The target is a YCII-related domain-containing protein from Pseudomonadota.

Target sequence: MSNDTLTKDFIVGVCKEKGFLAKQMYVVSTTSAGDMDRILANLEEHLAYQVELERRGIMFSAGPVFSEDGQTWHGEGMVVIRADSLDEARDIAGADPMHRSGARNFTVRPWLMNEGSIQIRVNYSDGSVEVV

Starting minibinder sequence: SAREEVPTLANMGTMLAMILLAAIEQSGIDTPESREIYRKSLELLEEIKQVMENLRAGANAEDLLEEMEEIMQQIRELMERFRKILDAN

Co-folded model of the target and the binder:
Amino acid sequence: MSNDTLTKDFIVGVCKEKGFLAKQMYVVSTTSAGDMDRILANLEEHLAYQVELERRGIMFSAGPVFSEDGQTWHGEGMVVIRADSLDEARDIAGADPMHRSGARNFTVRPWLMNEGSIQIRVNYSDGSVEVV
Amino acid sequence: SAREEVPTLANMGTMLAMILLAAIEQSGIDTPESREIYRKSLELLEEIKQVMENLRAGANAEDLLEEMEEIMQQIRELMERFRKILDAN
């Protein structure tokens, strides 16, 4: 191992010491394997899997990623999940019907969430809750 | 429960129909059959919207669940029809 690179453990330690969130998340990058037919064939089961992950508290966010010019979609997506390890994150991502079937290819990388916010509005008159 | 299942199916059906619409547009296939699939997908999106409006208005959740299951089956049939078009091209 080269000693001239910063390790993940060092960066995590600094972030925690500085009071950043430093929450270990995992980014799944997924791309089409080149066959829209295969994507459509697995799409319902994939969406059901995403809902399951959300209900279990594993899913932080998921969505399509568009072309570089922002105008088209070619089957690319990004999923951010919670897991206890990189190996567990890979197992979770690998169980996705899109990935199991080979309709999409994927990679998983650790992502350290330091900054960001989510805003919630609770309306007193009717008790409704909105993510703003 | 039916009250919880209806919104879940509505969201899934919306996403399936919208992605089918996008797949048709991105394919470049423009035939009477692909245009019919596109049109029917738009109609099913409107039907899903109406189901959710009816649920919020207090309509019977079990009846709406049955309607949503029928909508989901129609979406599956449209997706299969389009997959056959893709396979033939």

All structures and binding effects described here are computed, and only experiments could confirm them.

Is the design with valine in place of the binder's Gln26 predicted to bind better than the starting sequence, our first baseline?

Result: No, it is predicted to be a poorer binder. Gln26, in helix 1, hydrogen-bonds to the target's His74 and to the backbone of its Trp73. Valine's side chain cannot make such bonds, which may explain the decline, although the variant cannot be placed reliably on the target.

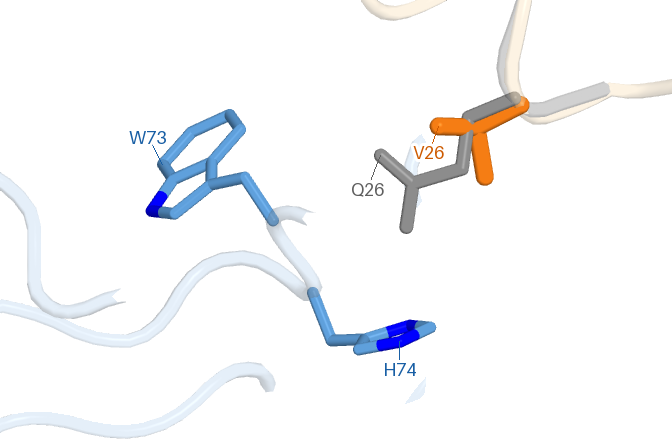
Valine in place of binder Gln26, overlaid on the earlier design's pose, with the old side chain gray, the new one orange and target Trp73 and His74 blue. Each close-up shows one of several predicted models, with close polar atoms joined by dashes; the text counts only contacts that most of the models share.

True or false: tryptophan in place of the binder's Met15 would boost predicted affinity.

Result: True, predicted affinity rises sharply, and this design becomes the baseline. Met15, in helix 1, only grazes target Leu47, whereas tryptophan rests against both Leu47 and Pro64. Its broad ring probably covers nonpolar surface that methionine leaves open. Elsewhere, binder Met12 gains contact with target Val51, and binder Arg83 loses a hydrogen bond to the backbone of target Asp37.

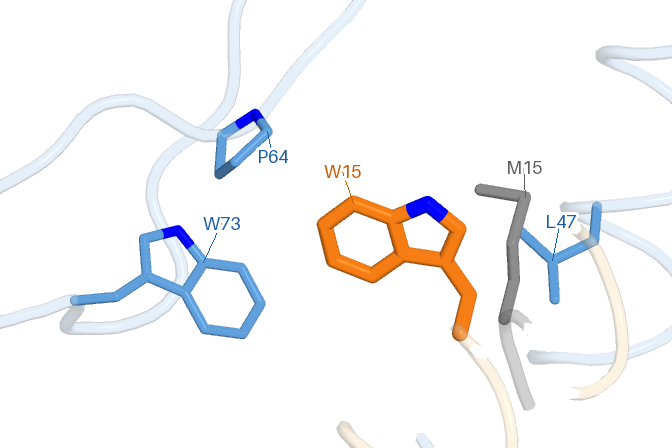
Tryptophan in place of binder Met15, with target Leu47, Pro64 and Trp73.

Can phenylalanine in place of the binder's Met12 be regarded as beneficial for engaging the target?

Result: No, it is predicted to be highly detrimental. Met12, in helix 1, lies against Leu47, Ala48 and Val51 on a target helix. With phenylalanine, no dependable binding arrangement emerges. A rigid ring may fit poorly where a flexible chain can settle.

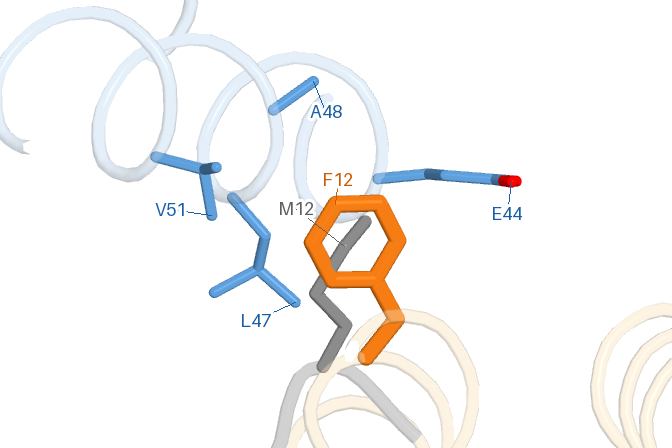
Phenylalanine in place of binder Met12, with target Glu44, Leu47, Ala48 and Val51.

Is aspartate in place of the binder's Arg83 likely to harm binding?

Result: Yes, it is predicted to be harmful. Arg83, in helix 3, forms a salt bridge with target Asp37 and leans on target Leu40 and Ala41. Aspartate, short and of the same charge as Asp37, keeps no lasting contact. Binder Met12 and Ala23 also lose some packing, although binder Gln26 now meets target Met36.

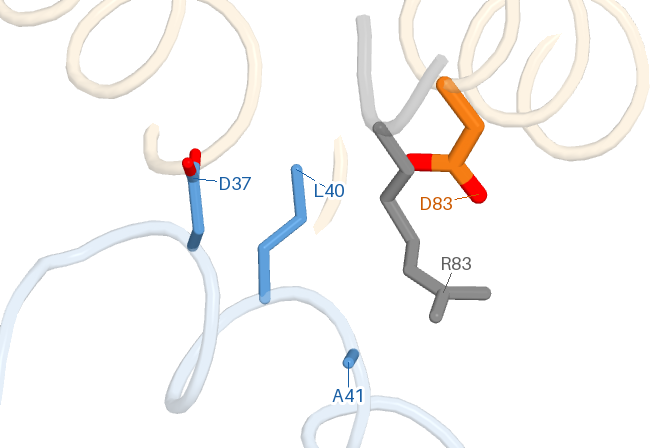
Aspartate in place of binder Arg83, with target Asp37, Leu40 and Ala41.

With phenylalanine in place of its Trp15, does the binder attach better than before?

Result: No, it is expected to attach far less well. Trp15 covers target Leu47 and Pro64, while the phenylalanine design has no trustworthy placement. Since methionine also does worse here, the site seems to need tryptophan's size and shape, beyond simply a nonpolar or aromatic group.

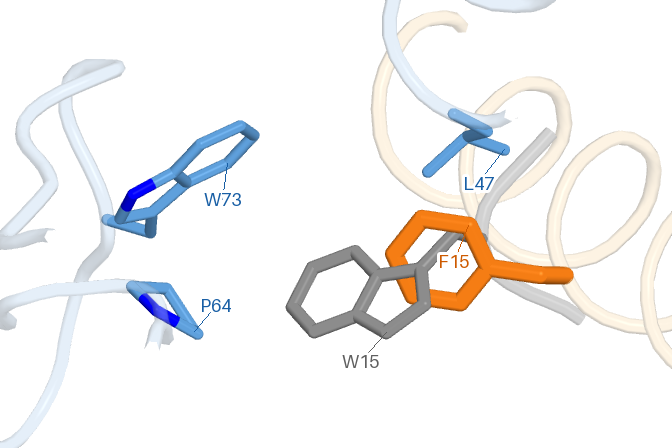
Phenylalanine in place of binder Trp15, with target Leu47, Pro64 and Trp73.

True or false: relative to the baseline, glutamate in place of the binder's Arg83 would favor binding.

Result: False; it strongly disfavors modelled binding. An acid replaces the salt-bridge partner of target Asp37, so repulsion is plausible. The binder's position is too uncertain for contacts to explain why the drop is larger than with aspartate.

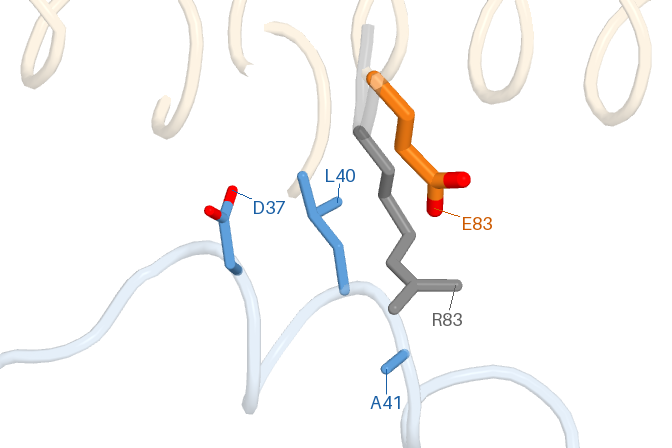
Glutamate in place of binder Arg83, with target Asp37, Leu40 and Ala41.

Is the design with glycine in place of the binder's Arg83 a better binder than the baseline?

Result: No, it is computed to be poorer. Glycine has no side chain to pair with target Asp37 or reach target Leu40 and Ala41, and it may also loosen the helix. Removing arginine appears costly even when no negative charge is added.

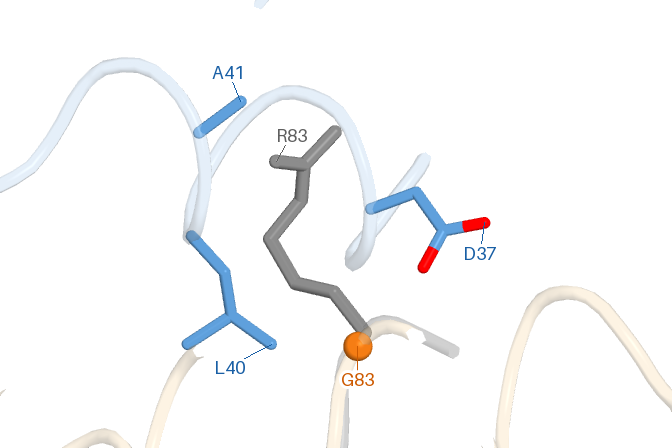
Glycine in place of binder Arg83, with target Asp37, Leu40 and Ala41.

True or false: valine in place of the binder's Met12 would raise affinity.

Result: False; predicted affinity falls steeply, and the bound arrangement is unclear. Short, branched valine probably cannot span target Leu47, Ala48 and Val51 as methionine does. Taken with phenylalanine, this suggests that being hydrophobic is not enough here.

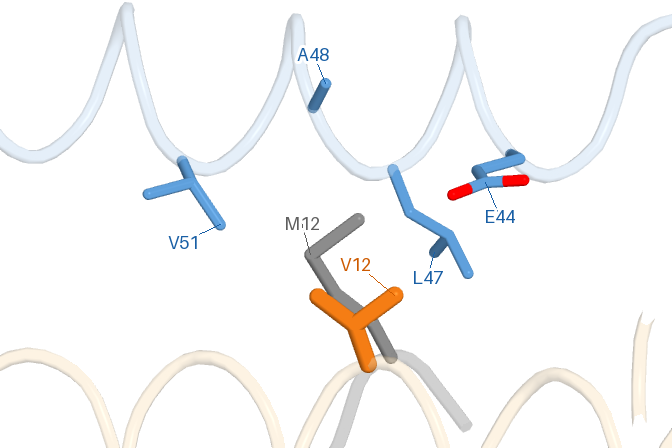
Valine in place of binder Met12, with target Glu44, Leu47, Ala48 and Val51.

Can methionine in place of the binder's Leu16 be considered beneficial for binding?

Result: Yes, the predicted benefit is large, and this design becomes the baseline, retaining Trp15. Both side chains reach from helix 1 to target Leu43, Glu44 and Leu47, while binder Leu20 newly touches target Leu40. So small a change in contacts hardly explains the gain, but unbranched methionine may fit the same surface more comfortably.

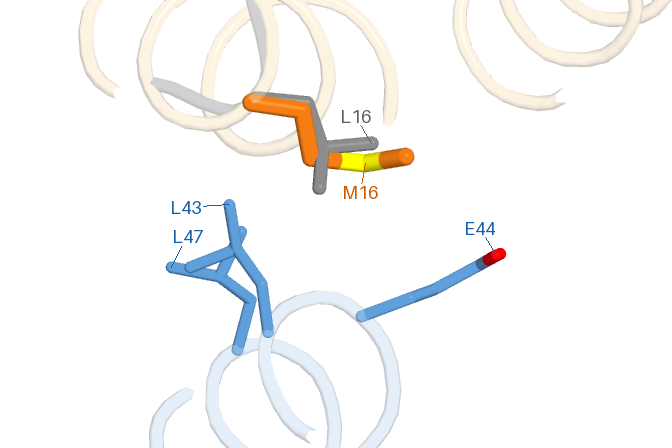
Methionine in place of binder Leu16, with target Leu43, Glu44 and Leu47.

Is methionine in place of the binder's Arg83 likely to be harmful?

Result: Yes, binding is expected to suffer. Methionine preserves the packing against target Leu40 and Ala41 but gives up the salt bridge to target Asp37. This suggests that arginine's charge matters in addition to its long carbon chain.

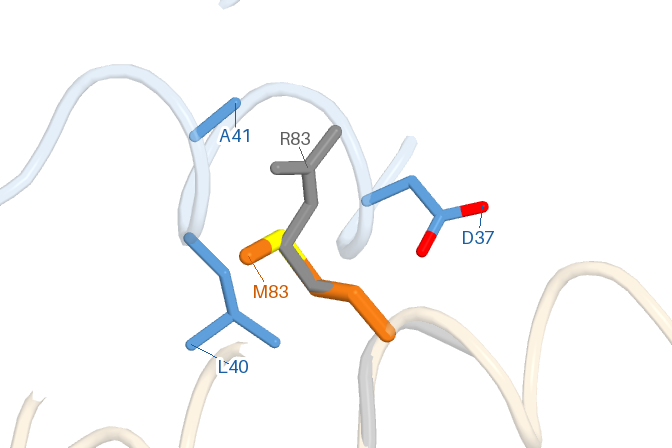
Methionine in place of binder Arg83, with target Asp37, Leu40 and Ala41.

Does the binder hold the target better with arginine in place of its Met12?

Result: No, its predicted hold is much weaker. Arginine forms a salt bridge with target Glu44 and still touches Leu47, but abandons Ala48 and Val51. Binder Leu20 also loses contact with target Leu40. The new charge pair apparently cannot make up for the lost nonpolar fit.

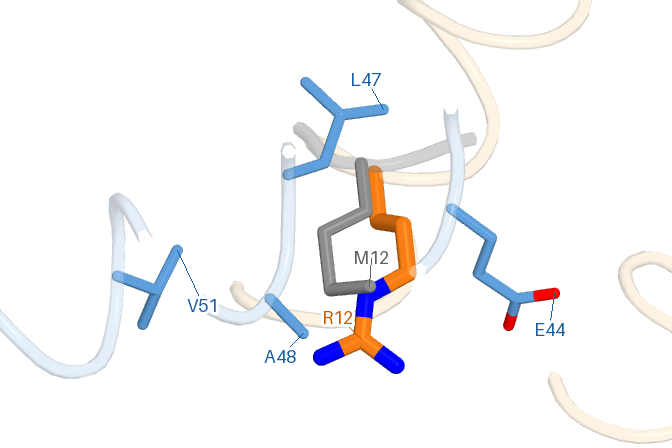
Arginine in place of binder Met12, with target Glu44, Leu47, Ala48 and Val51.

True or false: compared with the baseline, phenylalanine in place of the binder's Ile19 would favor binding.

Result: False; modelled binding is about the same, so Ile19 stays. This helix 1 residue sits against target Leu43 and Trp73, and phenylalanine keeps both while reaching target Arg104. Binder Ala22 and Gln26 gain contacts too, so a wider interface does not guarantee a better prediction.

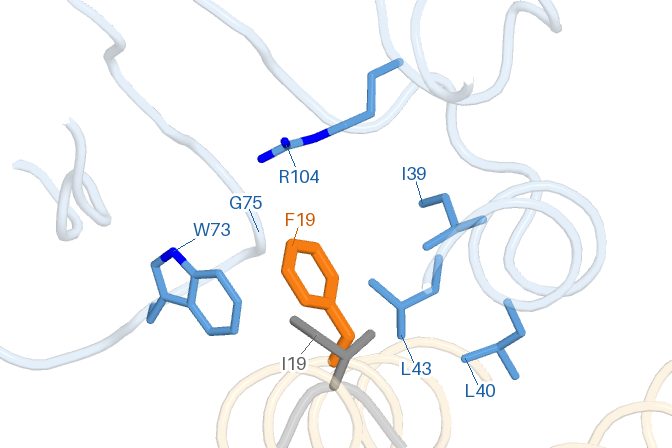
Phenylalanine in place of binder Ile19, with target Ile39, Leu40, Leu43, Trp73, Gly75 and Arg104.

Does arginine in place of the binder's Met16 make a better binder than the baseline?

Result: No, it is predicted to make a far poorer one. Met16 nestles against target Leu43, Glu44 and Leu47, whereas the arginine design finds no convincing position. Burying a charge beside the leucines probably costs more than any attraction to Glu44 could repay.

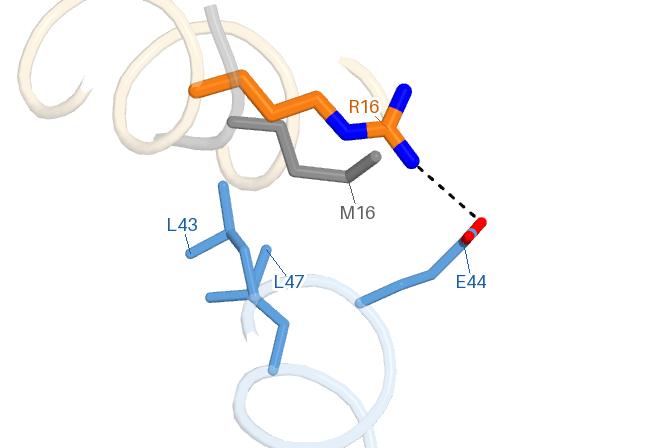
Arginine in place of binder Met16, with target Leu43, Glu44 and Leu47.

True or false: valine in place of the binder's Ala23 would increase affinity.

Result: False; computed affinity stays roughly level, and Ala23 is retained. Either residue reaches from helix 1 to target Met36 and Leu40, and with valine, binder Ser27 also meets Met36. The site seems to tolerate a little more bulk without rewarding it.

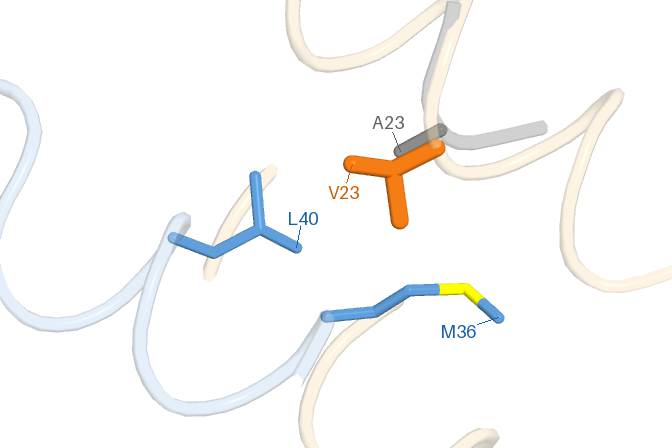
Valine in place of binder Ala23, with target Met36 and Leu40.

Can arginine in place of the binder's Asp87 be regarded as helpful for engaging the target?

Result: Yes, it is predicted to be beneficial, and it joins Trp15 and Met16 in the baseline. Asp87, near the end of helix 3, has no persistent target contact. Arginine lies against target Asp37 and forms a salt bridge with it, as binder Arg83 does. Exchanging possible repulsion for attraction likely explains the gain, which comes even though binder Leu20 parts from target Leu40.

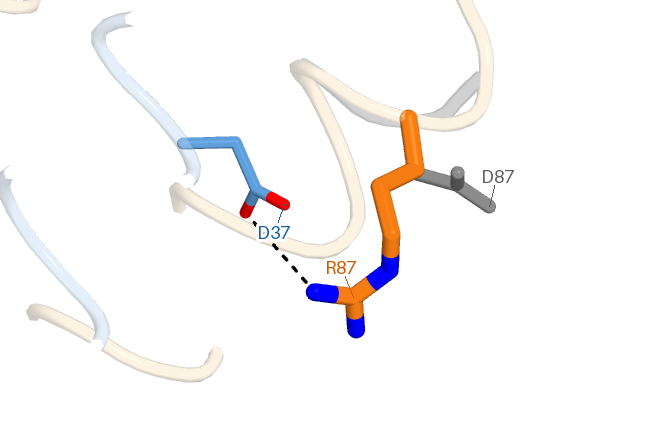
Arginine in place of binder Asp87, with target Asp37.

Is alanine in place of the binder's Ser34 likely to hurt binding?

Result: No, it is predicted to be neutral, and Ser34 stays. Neither side chain makes steady contact with the target from this position in helix 2, so losing the hydroxyl presumably matters little to the interface.

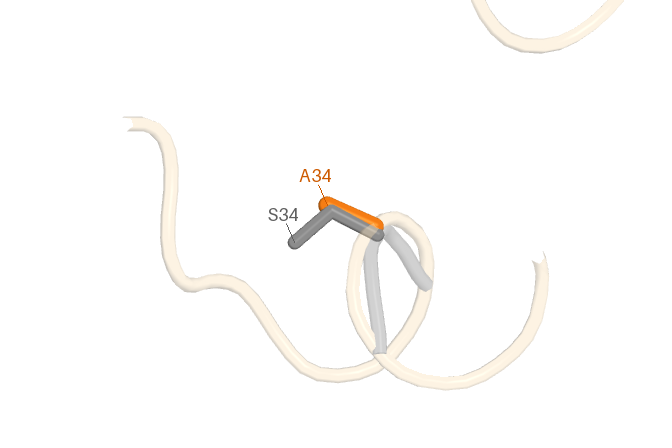
Alanine in place of binder Ser34, with no target residue near enough to be drawn.

The best design overall combines tryptophan in place of Met15, methionine in place of Leu16 and arginine in place of Asp87. With these substitutions, it is predicted to bind far better than the starting design.

Final sequence: SAREEVPTLANMGTWMAMILLAAIEQSGIDTPESREIYRKSLELLEEIKQVMENLRAGANAEDLLEEMEEIMQQIRELMERFRKILRAN

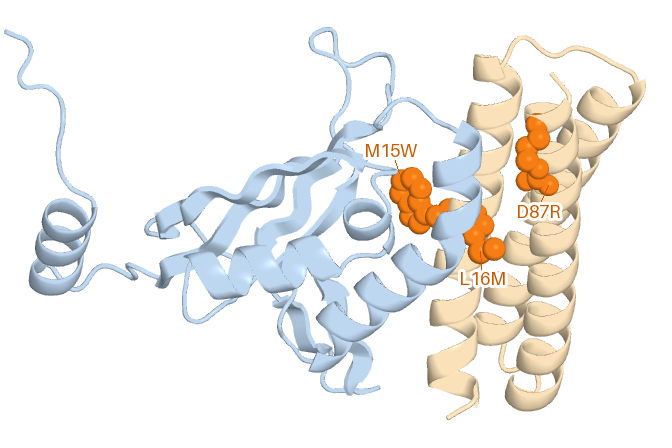
The whole final complex, with the target pale blue, the binder pale orange and the side chains that differ from the start shown as orange spheres.

The predictions favor a closely fitted nonpolar face on binder helix 1. That means tryptophan at position 15 over target Leu47 and Pro64, and flexible methionines at 12 and 16 along the target's helical surface from Leu43 to Val51. Binder Ile19 and Ala23 extend this face and accept phenylalanine and valine, respectively, without clear benefit. At the edge, binder Glu5 and Thr8 make polar contacts with target Arg55. Glutamine is preferred to valine at binder position 26, although it is not among the final design's contacts.

On helix 3, the predictions favor arginines at 83 and 87, both paired with target Asp37. Binder Arg76 pairs with target Glu44, and binder Met79 and Leu86 add nonpolar packing, though no substitution tests their importance. The changes to avoid are phenylalanine, valine or arginine at binder position 12, a smaller side chain at 15, arginine at 16, and an acidic or neutral replacement for Arg83.